The target is a cupredoxin domain-containing protein from a Polyangiaceae bacterium.

Target sequence: MRSTALGYLLLLAGCSDASTTQPPLPAGAVELKITVDEQGYHPAEARAPAGKPVRLVFTRTTDEGCGQQLVVPNQQIRRDLPLKEPVAVDIAMPSSGKVTFTCGMDMYQGAVVVQ

Starting antibody Fv, with VH and VL each numbered sequentially: VH: QVQLQESGPGLVAPSQSLSITCTVSGFLLRKNVVNWVRQPPGKGLEWLGMILFKGSTNYNSALKSRLSISKDNSKSQVFLKMNSLHTDDTARYYCARVYLGSLDYWGQGTTVTVSS VL: DIVLTQSPASLSASVGETVTITCRASGNLHLFVAWYQQKQGKSPQLLVYYVSDLADGVPSRFSGSGSGTQYSLKINSLQPDDFGSYYCQHNSRTSTFGGGTKLEIK

Predicted complex (target, then binder):
């Protein structure tokens, strides 16, 4: 039974997975990709089902602006966003309303709205 | 090494204008936010305003009509101007850098006395 | 506008004592709270940011805490170097400072 996985993909696995040591995405979770530049978050608003886990994956594309830190105030989350490195941030969706996220200076705003 | 240094007029008459220059080193103004804060003698700290990455500004609402903050990224300088001075504007004036939502480096401050 | 009410306005304490300074806000500050120390004749120095994170070089006997509208700075085991003035700050798109607390040696 060796084999498989291998492997082959390994032209895959090997070289570039150093920065992705995160828990596996939970079953049924929504993954949302967000780019951060000097204009803020893109998209600035996304939607997810009530009560589901959501993984936000932030990629910061500029060293300008306040995007170097991500804050989710109501969930006490703070994460550094290194330039050009994807960062996964797991949030819990409420039963209604939205989850707001901001940069470290509260200047950029984004939200995940319950659909 | 991050440094900020304020330079101002020292003594100014009431009703005139105050101009202070903050010269910075060890970081780029294009990539950082700078705040102005003052402290009257024997009193607490009062936030005046800030200048953002692209040059937009936010001001203390009580002083907004008299304040103007600007910068020159290429000279590493931030400028504070305050019009229509009162004796209550006597204070030590500081510039400070924002990092992680706080003011991590401060200048020494410059004392401005408004007196006739 | 957010108003910060800091208490006490002044406090006398001895070396080795533990003191707590509080900052009460007129609205929810979330994570955007910092604390500064200012020794007489000097510029303020950052102690705590994001409510509870210590700035580089700050001893662990300083601690920040709080949520909503109530925040505190605690100084355990006071040292001679800790006497001076302390300020809380809310810093977001605009900013405001508390009125300050003068901590004096008893």

All structures and binding effects here are computed predictions, not measurements.

VL Phe32 rests against target Asp106. Is binding preserved on changing phenylalanine 32 to leucine? No, predicted binding is reduced, and the starting design remains the current lead. The variant has no reliable pose, but the aromatic ring may offer packing that leucine cannot match.

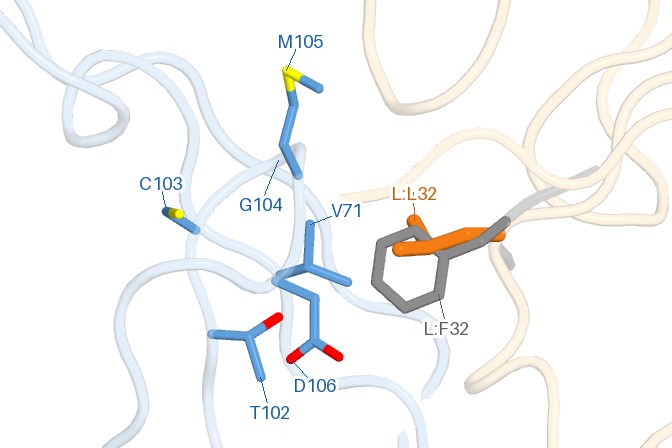
VL phenylalanine 32 (gray) to leucine (orange), with target residues in blue, including Val71 and Asp106. Each close-up shows one of several predicted models, with close polar atoms joined by dashes; the discussion ignores those that don't recur across predictions.

VH Phe53 lies against target Gly65 and Cys66. Will phenylalanine 53 to aspartate let the binder engage the target more strongly? No, far less strongly in the prediction, so the substitution is dropped. No dependable pose emerges; a small, charged side chain probably suits this patch poorly.

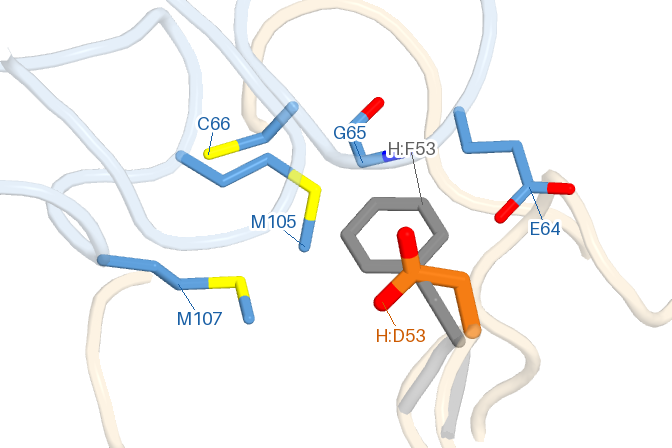
VH phenylalanine 53 to aspartate, overlaid on the earlier pose near target Gly65 and Cys66.

In VH, Leu52 contacts target Met107, Phe53 covers target Gly65 and Cys66, and Tyr99 grazes target Gln68. Is binding better or worse with leucine 52 to isoleucine, phenylalanine 53 to valine and tyrosine 99 to phenylalanine? Much worse; predicted binding drops sharply, and the current lead stays. The pose is uncertain. Losing the Phe53 ring may contribute, though this step cannot separate the substitutions.

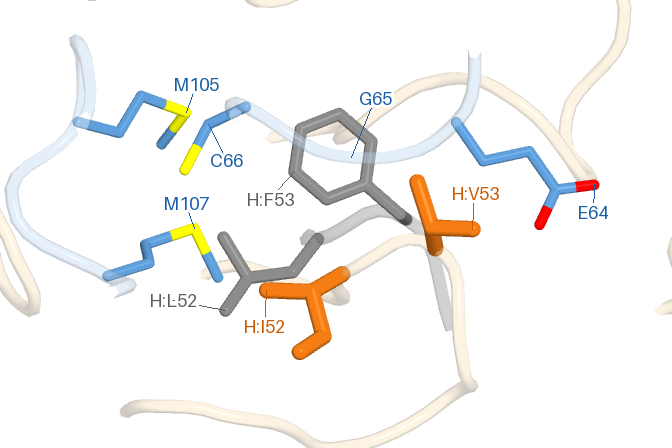
VH phenylalanine 53 to valine and leucine 52 to isoleucine, near target Gly65, Cys66 and Met107.

VH Gly101 only brushes target Gly104 and Met105. If you change glycine 101 to serine, does binding go down? No, it is predicted to go up, and this variant becomes the current lead. Serine hydrogen-bonds to the backbone of target Gly104, which suggests there is room for a small polar group here.

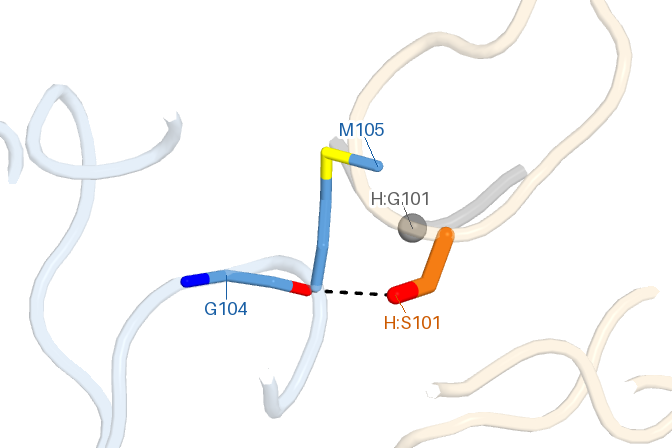
VH glycine 101 to serine, beside target Gly104 and Met105.

VH Leu100 meets target Gln69, VH Ser101 bonds to target Gly104, and VL Phe32 touches target Asp106. Does combining leucine 100 to asparagine, serine 101 to valine and phenylalanine 32 to lysine reduce affinity? Yes, computed affinity decreases greatly, and none is kept. The variant cannot be placed reliably, but it gives up a hydroxyl and two hydrophobic side chains, any of which could matter.

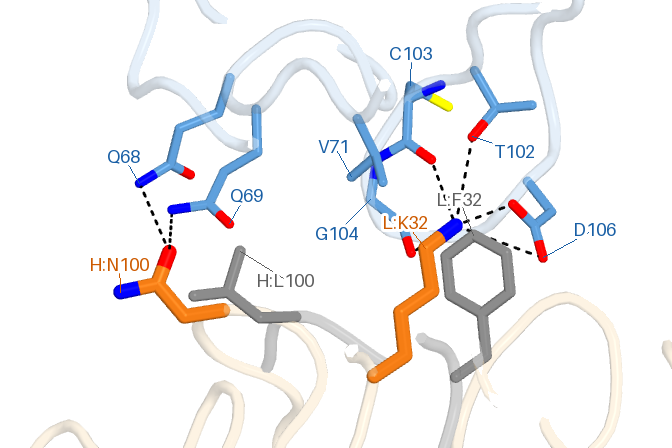
VL phenylalanine 32 to lysine and VH leucine 100 to asparagine, near target Gln69 and Asp106.

VH Arg30 and VL Asp53 form salt bridges with target Glu64 and Arg78 respectively, while VH Ser101 holds the target Gly104 backbone. Is binding preserved with arginine 30 to lysine, aspartate 53 to asparagine and serine 101 to glutamate? No, modelled binding is greatly reduced, so the current lead stands. Without a trustworthy pose, one guess is that glutamate is too large and charged for serine's place.

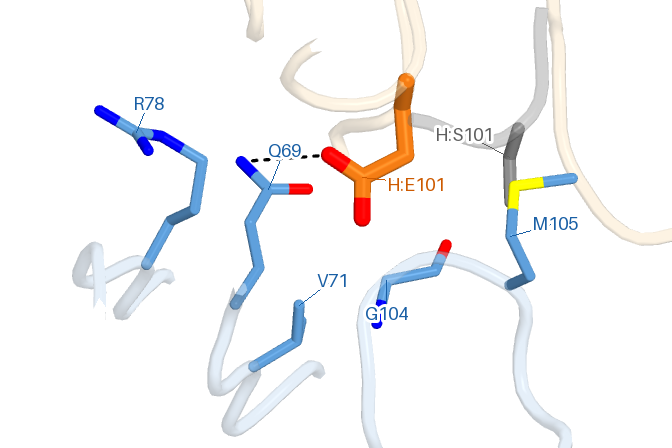
VH serine 101 to glutamate, near target Gln69, Gly104 and Met105.

In the current lead, VH Phe53 touches target Met105 as well as Gly65 and Cys66. Will phenylalanine 53 to serine strengthen engagement? No, it is expected to be far weaker, and phenylalanine stays. The pose is again unresolved. Since neutral serine and charged aspartate both fare badly, losing the ring is the likely common cause.

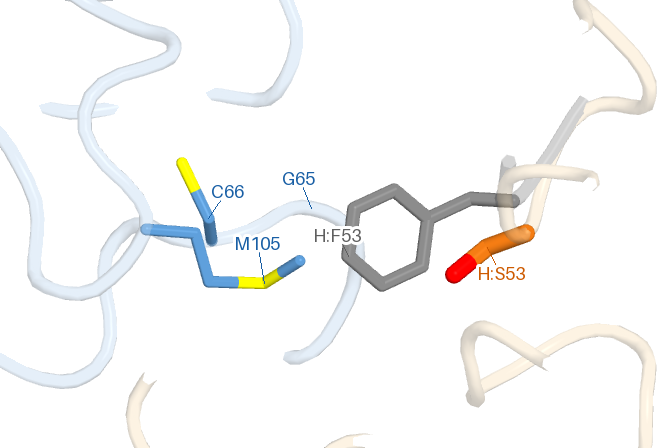
VH phenylalanine 53 to serine, overlaid on the earlier pose beside target Gly65, Cys66 and Met105.

VH Val98 sits against target Met105. Does the valine 98 to arginine variant bind better or worse than the current lead? Better; predicted binding improves, and arginine is carried forward. It still touches Met105 and adds a hydrogen bond to that residue's backbone. A long stem with a polar tip can do both jobs, apparently outweighing the loss of VL Arg93's bond to the target Asp106 backbone.

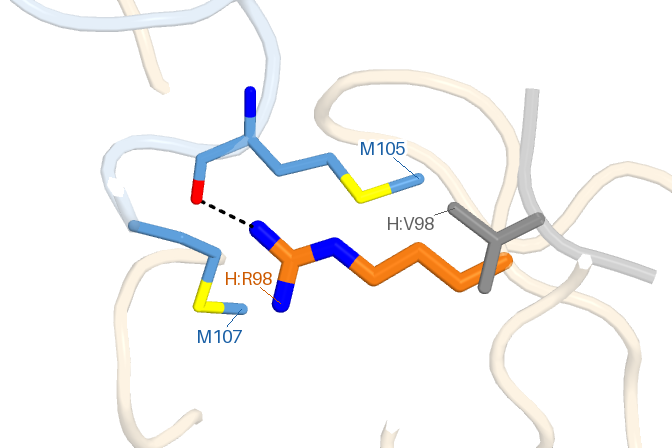
VH valine 98 to arginine, beside target Met105 and Met107.

VH Leu100 now contacts target Gln68 and Gln69, VL Val51 has no lasting target contact, and VL Asp53 pairs with target Arg78. If you introduce leucine 100 to methionine, valine 51 to threonine and aspartate 53 to alanine, does binding go down? No, computed binding goes up, and all three enter the current lead.

Met100 spans target Gln69, Arg78 and Gly104, Thr51 still makes no steady contact, and Ala53 only skims Arg78. VL Phe32 and Tyr50 gain packing against target Val71. Besides the salt bridge, VL loses Leu31's contact with target Arg78 and the hydrogen bonds from His30 to target Asn74 and from Tyr50 to target Gln69. Better packing may repay these losses, but no single substitution can take the credit.

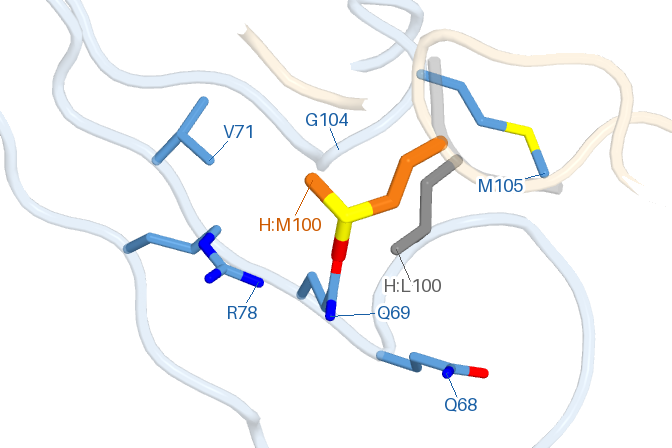
VH leucine 100 to methionine, among target Gln69, Val71, Arg78 and Gly104.

VL Ser92 nestles against target Asp106 and hydrogen-bonds to it. Does serine 92 to threonine reduce affinity? Yes, predicted affinity decreases, so serine stays. Threonine touches Asp106 without the bond, and VH Met50 loses contact with target Met107. The extra methyl may turn the hydroxyl away from its partner.

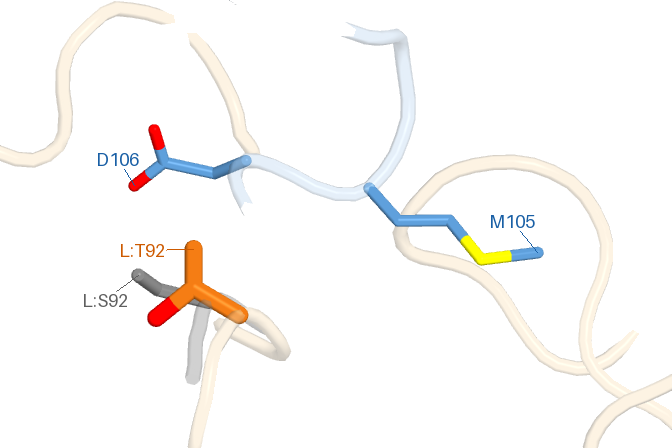
VL serine 92 to threonine, beside target Met105 and Asp106.

VH Lys31 forms a salt bridge with target Asp63. Is binding preserved in the lysine 31 to tyrosine variant? No, it is predicted to fall steeply, and lysine is retained. Tyrosine leans on Asp63 but cannot pair with its charge, probably the main cost. Elsewhere, VH Met50 leaves target Met107, VH Phe53 leaves target Cys66, and VH Met100 trades target Arg78 for Cys66, Gln68 and Met105.

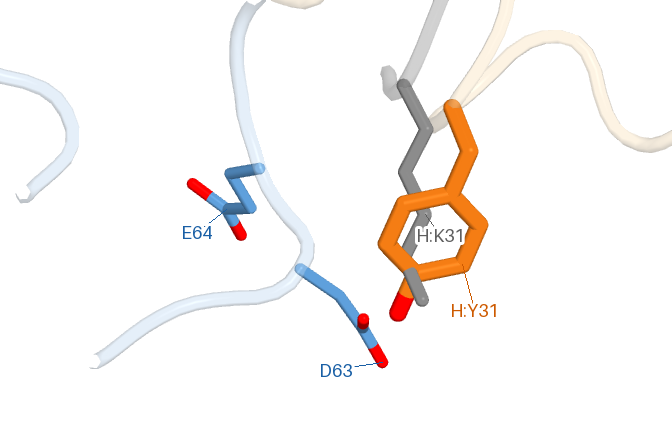
VH lysine 31 to tyrosine, beside target Asp63 and Glu64.

In VL, Phe32 contacts target Val71 and Asp106, Tyr50 contacts target Val71 and Arg78, and Arg93 now bonds to the target backbone at Asp106 and Met107. Will phenylalanine 32 to leucine, tyrosine 50 to asparagine and arginine 93 to histidine let the binder engage more strongly? No, far less strongly as modelled, leaving the current lead unchanged.

The binder shifts: Leu32 meets target Val71 and Arg78, Asn50 keeps only Arg78, and His93 rests on target Met105. In VH, Met100 gains target Gln68, but Lys54's salt bridge to target Glu38, Arg98's bond to target Met105 and Met50's contact with target Met107 disappear. This broad disruption probably explains the drop.

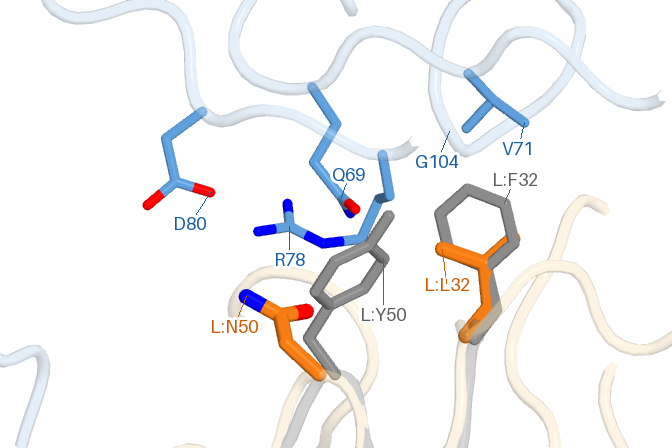
VL phenylalanine 32 to leucine and tyrosine 50 to asparagine near target Val71 and Arg78, with the earlier binder overlaid on the new pose.

VL His30 lies against target Pro73. Does the histidine 30 to glycine variant bind better or worse? Far worse; expected binding drops, and histidine stays. Glycine makes no stable contact and may loosen the loop. VL Tyr50 gains hydrogen bonds to target Gln69 and Gly104, but VH Met100 loses target Arg78 and VL Phe32 loses target Val71.

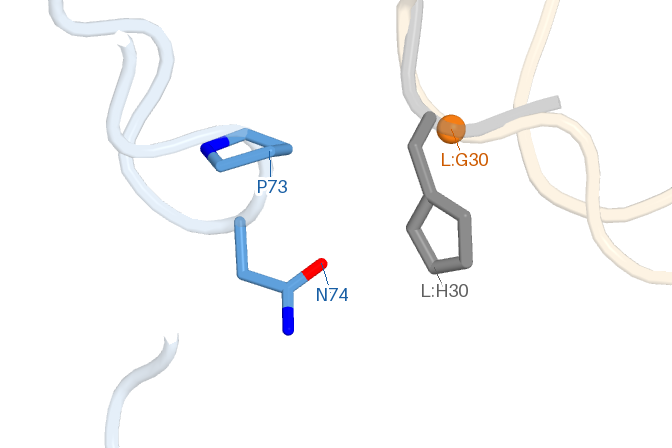
VL histidine 30 to glycine, beside target Pro73 and Asn74.

VL Ser92 still touches and hydrogen-bonds to target Asp106. If you change serine 92 to histidine, does binding go down? Yes, predicted binding drops a long way, so the substitution is discarded. Histidine keeps both interactions, while VL His30 leaves target Pro73. Extra bulk may be responsible, but the contacts do not explain so large a loss.

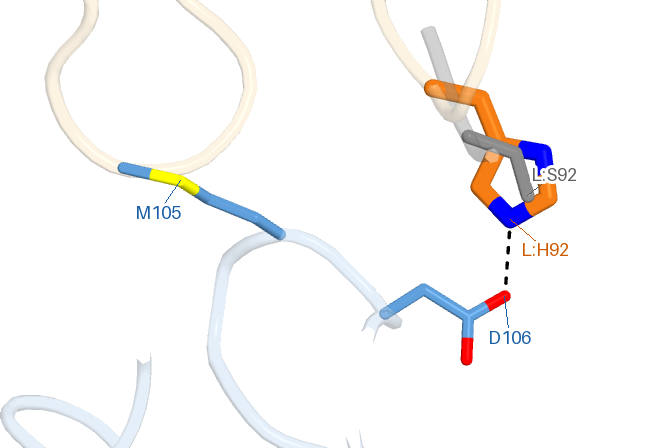
VL serine 92 to histidine, beside target Met105 and Asp106.

VH Met100 lies across target Gln69, Arg78 and Gly104. Does methionine 100 to lysine reduce affinity? Yes, computed affinity decreases, and methionine stays. Lysine keeps Gln69 and forms a salt bridge with target Asp80, while VL Phe32 picks up target Gly104. Lost packing and a positive charge near Arg78 may outweigh those gains.

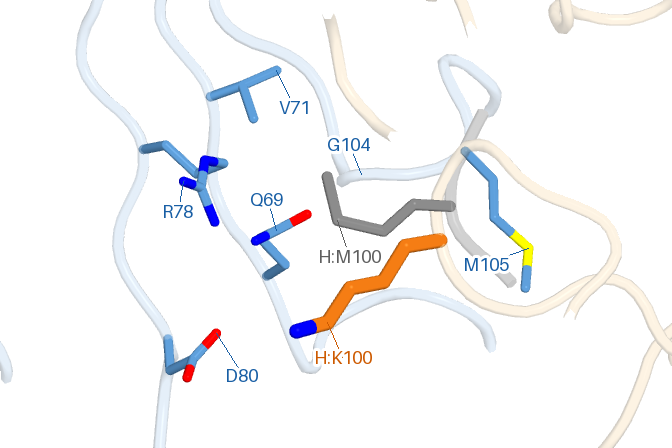
VH methionine 100 to lysine, near target Gln69, Arg78 and Asp80.

The best design overall is predicted to bind far better than the start. Its VH carries glycine 101 to serine, valine 98 to arginine and leucine 100 to methionine, and its VL carries valine 51 to threonine and aspartate 53 to alanine.

Final sequence: VH: QVQLQESGPGLVAPSQSLSITCTVSGFLLRKNVVNWVRQPPGKGLEWLGMILFKGSTNYNSALKSRLSISKDNSKSQVFLKMNSLHTDDTARYYCARRYMSSLDYWGQGTTVTVSS VL: DIVLTQSPASLSASVGETVTITCRASGNLHLFVAWYQQKQGKSPQLLVYYTSALADGVPSRFSGSGSGTQYSLKINSLQPDDFGSYYCQHNSRTSTFGGGTKLEIK

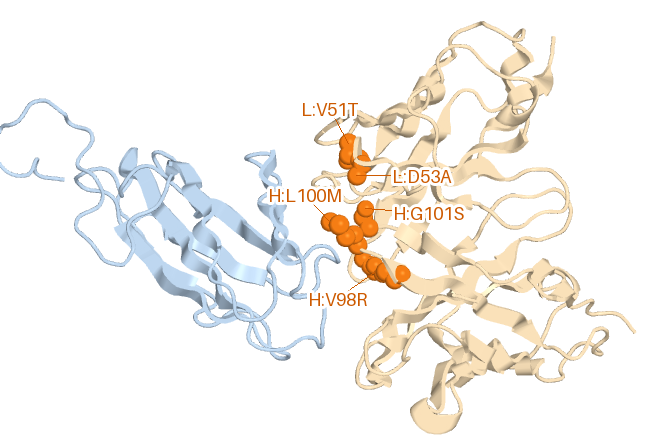
The final complex, with the target pale blue, the binder pale orange and the substituted side chains as orange spheres.

The predictions favor a binder that grips the target loop from Gly104 to Met107 through packing and hydrogen bonds. That means a long donor such as arginine at VH 98 and a compact serine at VL 92. Serine also beats glycine at VH 101, although its bond is not evident in the final complex. VH Val33, Met50 and Leu52 cover the loop's methionines and VL Arg93 bonds to its backbone, though none is tested alone.

Around that loop, the predictions favor rings at VH 53, VL 30 and VL 32, and a flexible, uncharged side chain at VH 100. Basic VH residues 30, 31 and 54 meet target Glu64, Asp63 and Glu38, with the clearest evidence for Lys31. The predictions argue against removing those rings, enlarging VL 92, neutralizing VH 31, or trading the packing at VH 100 for a salt bridge.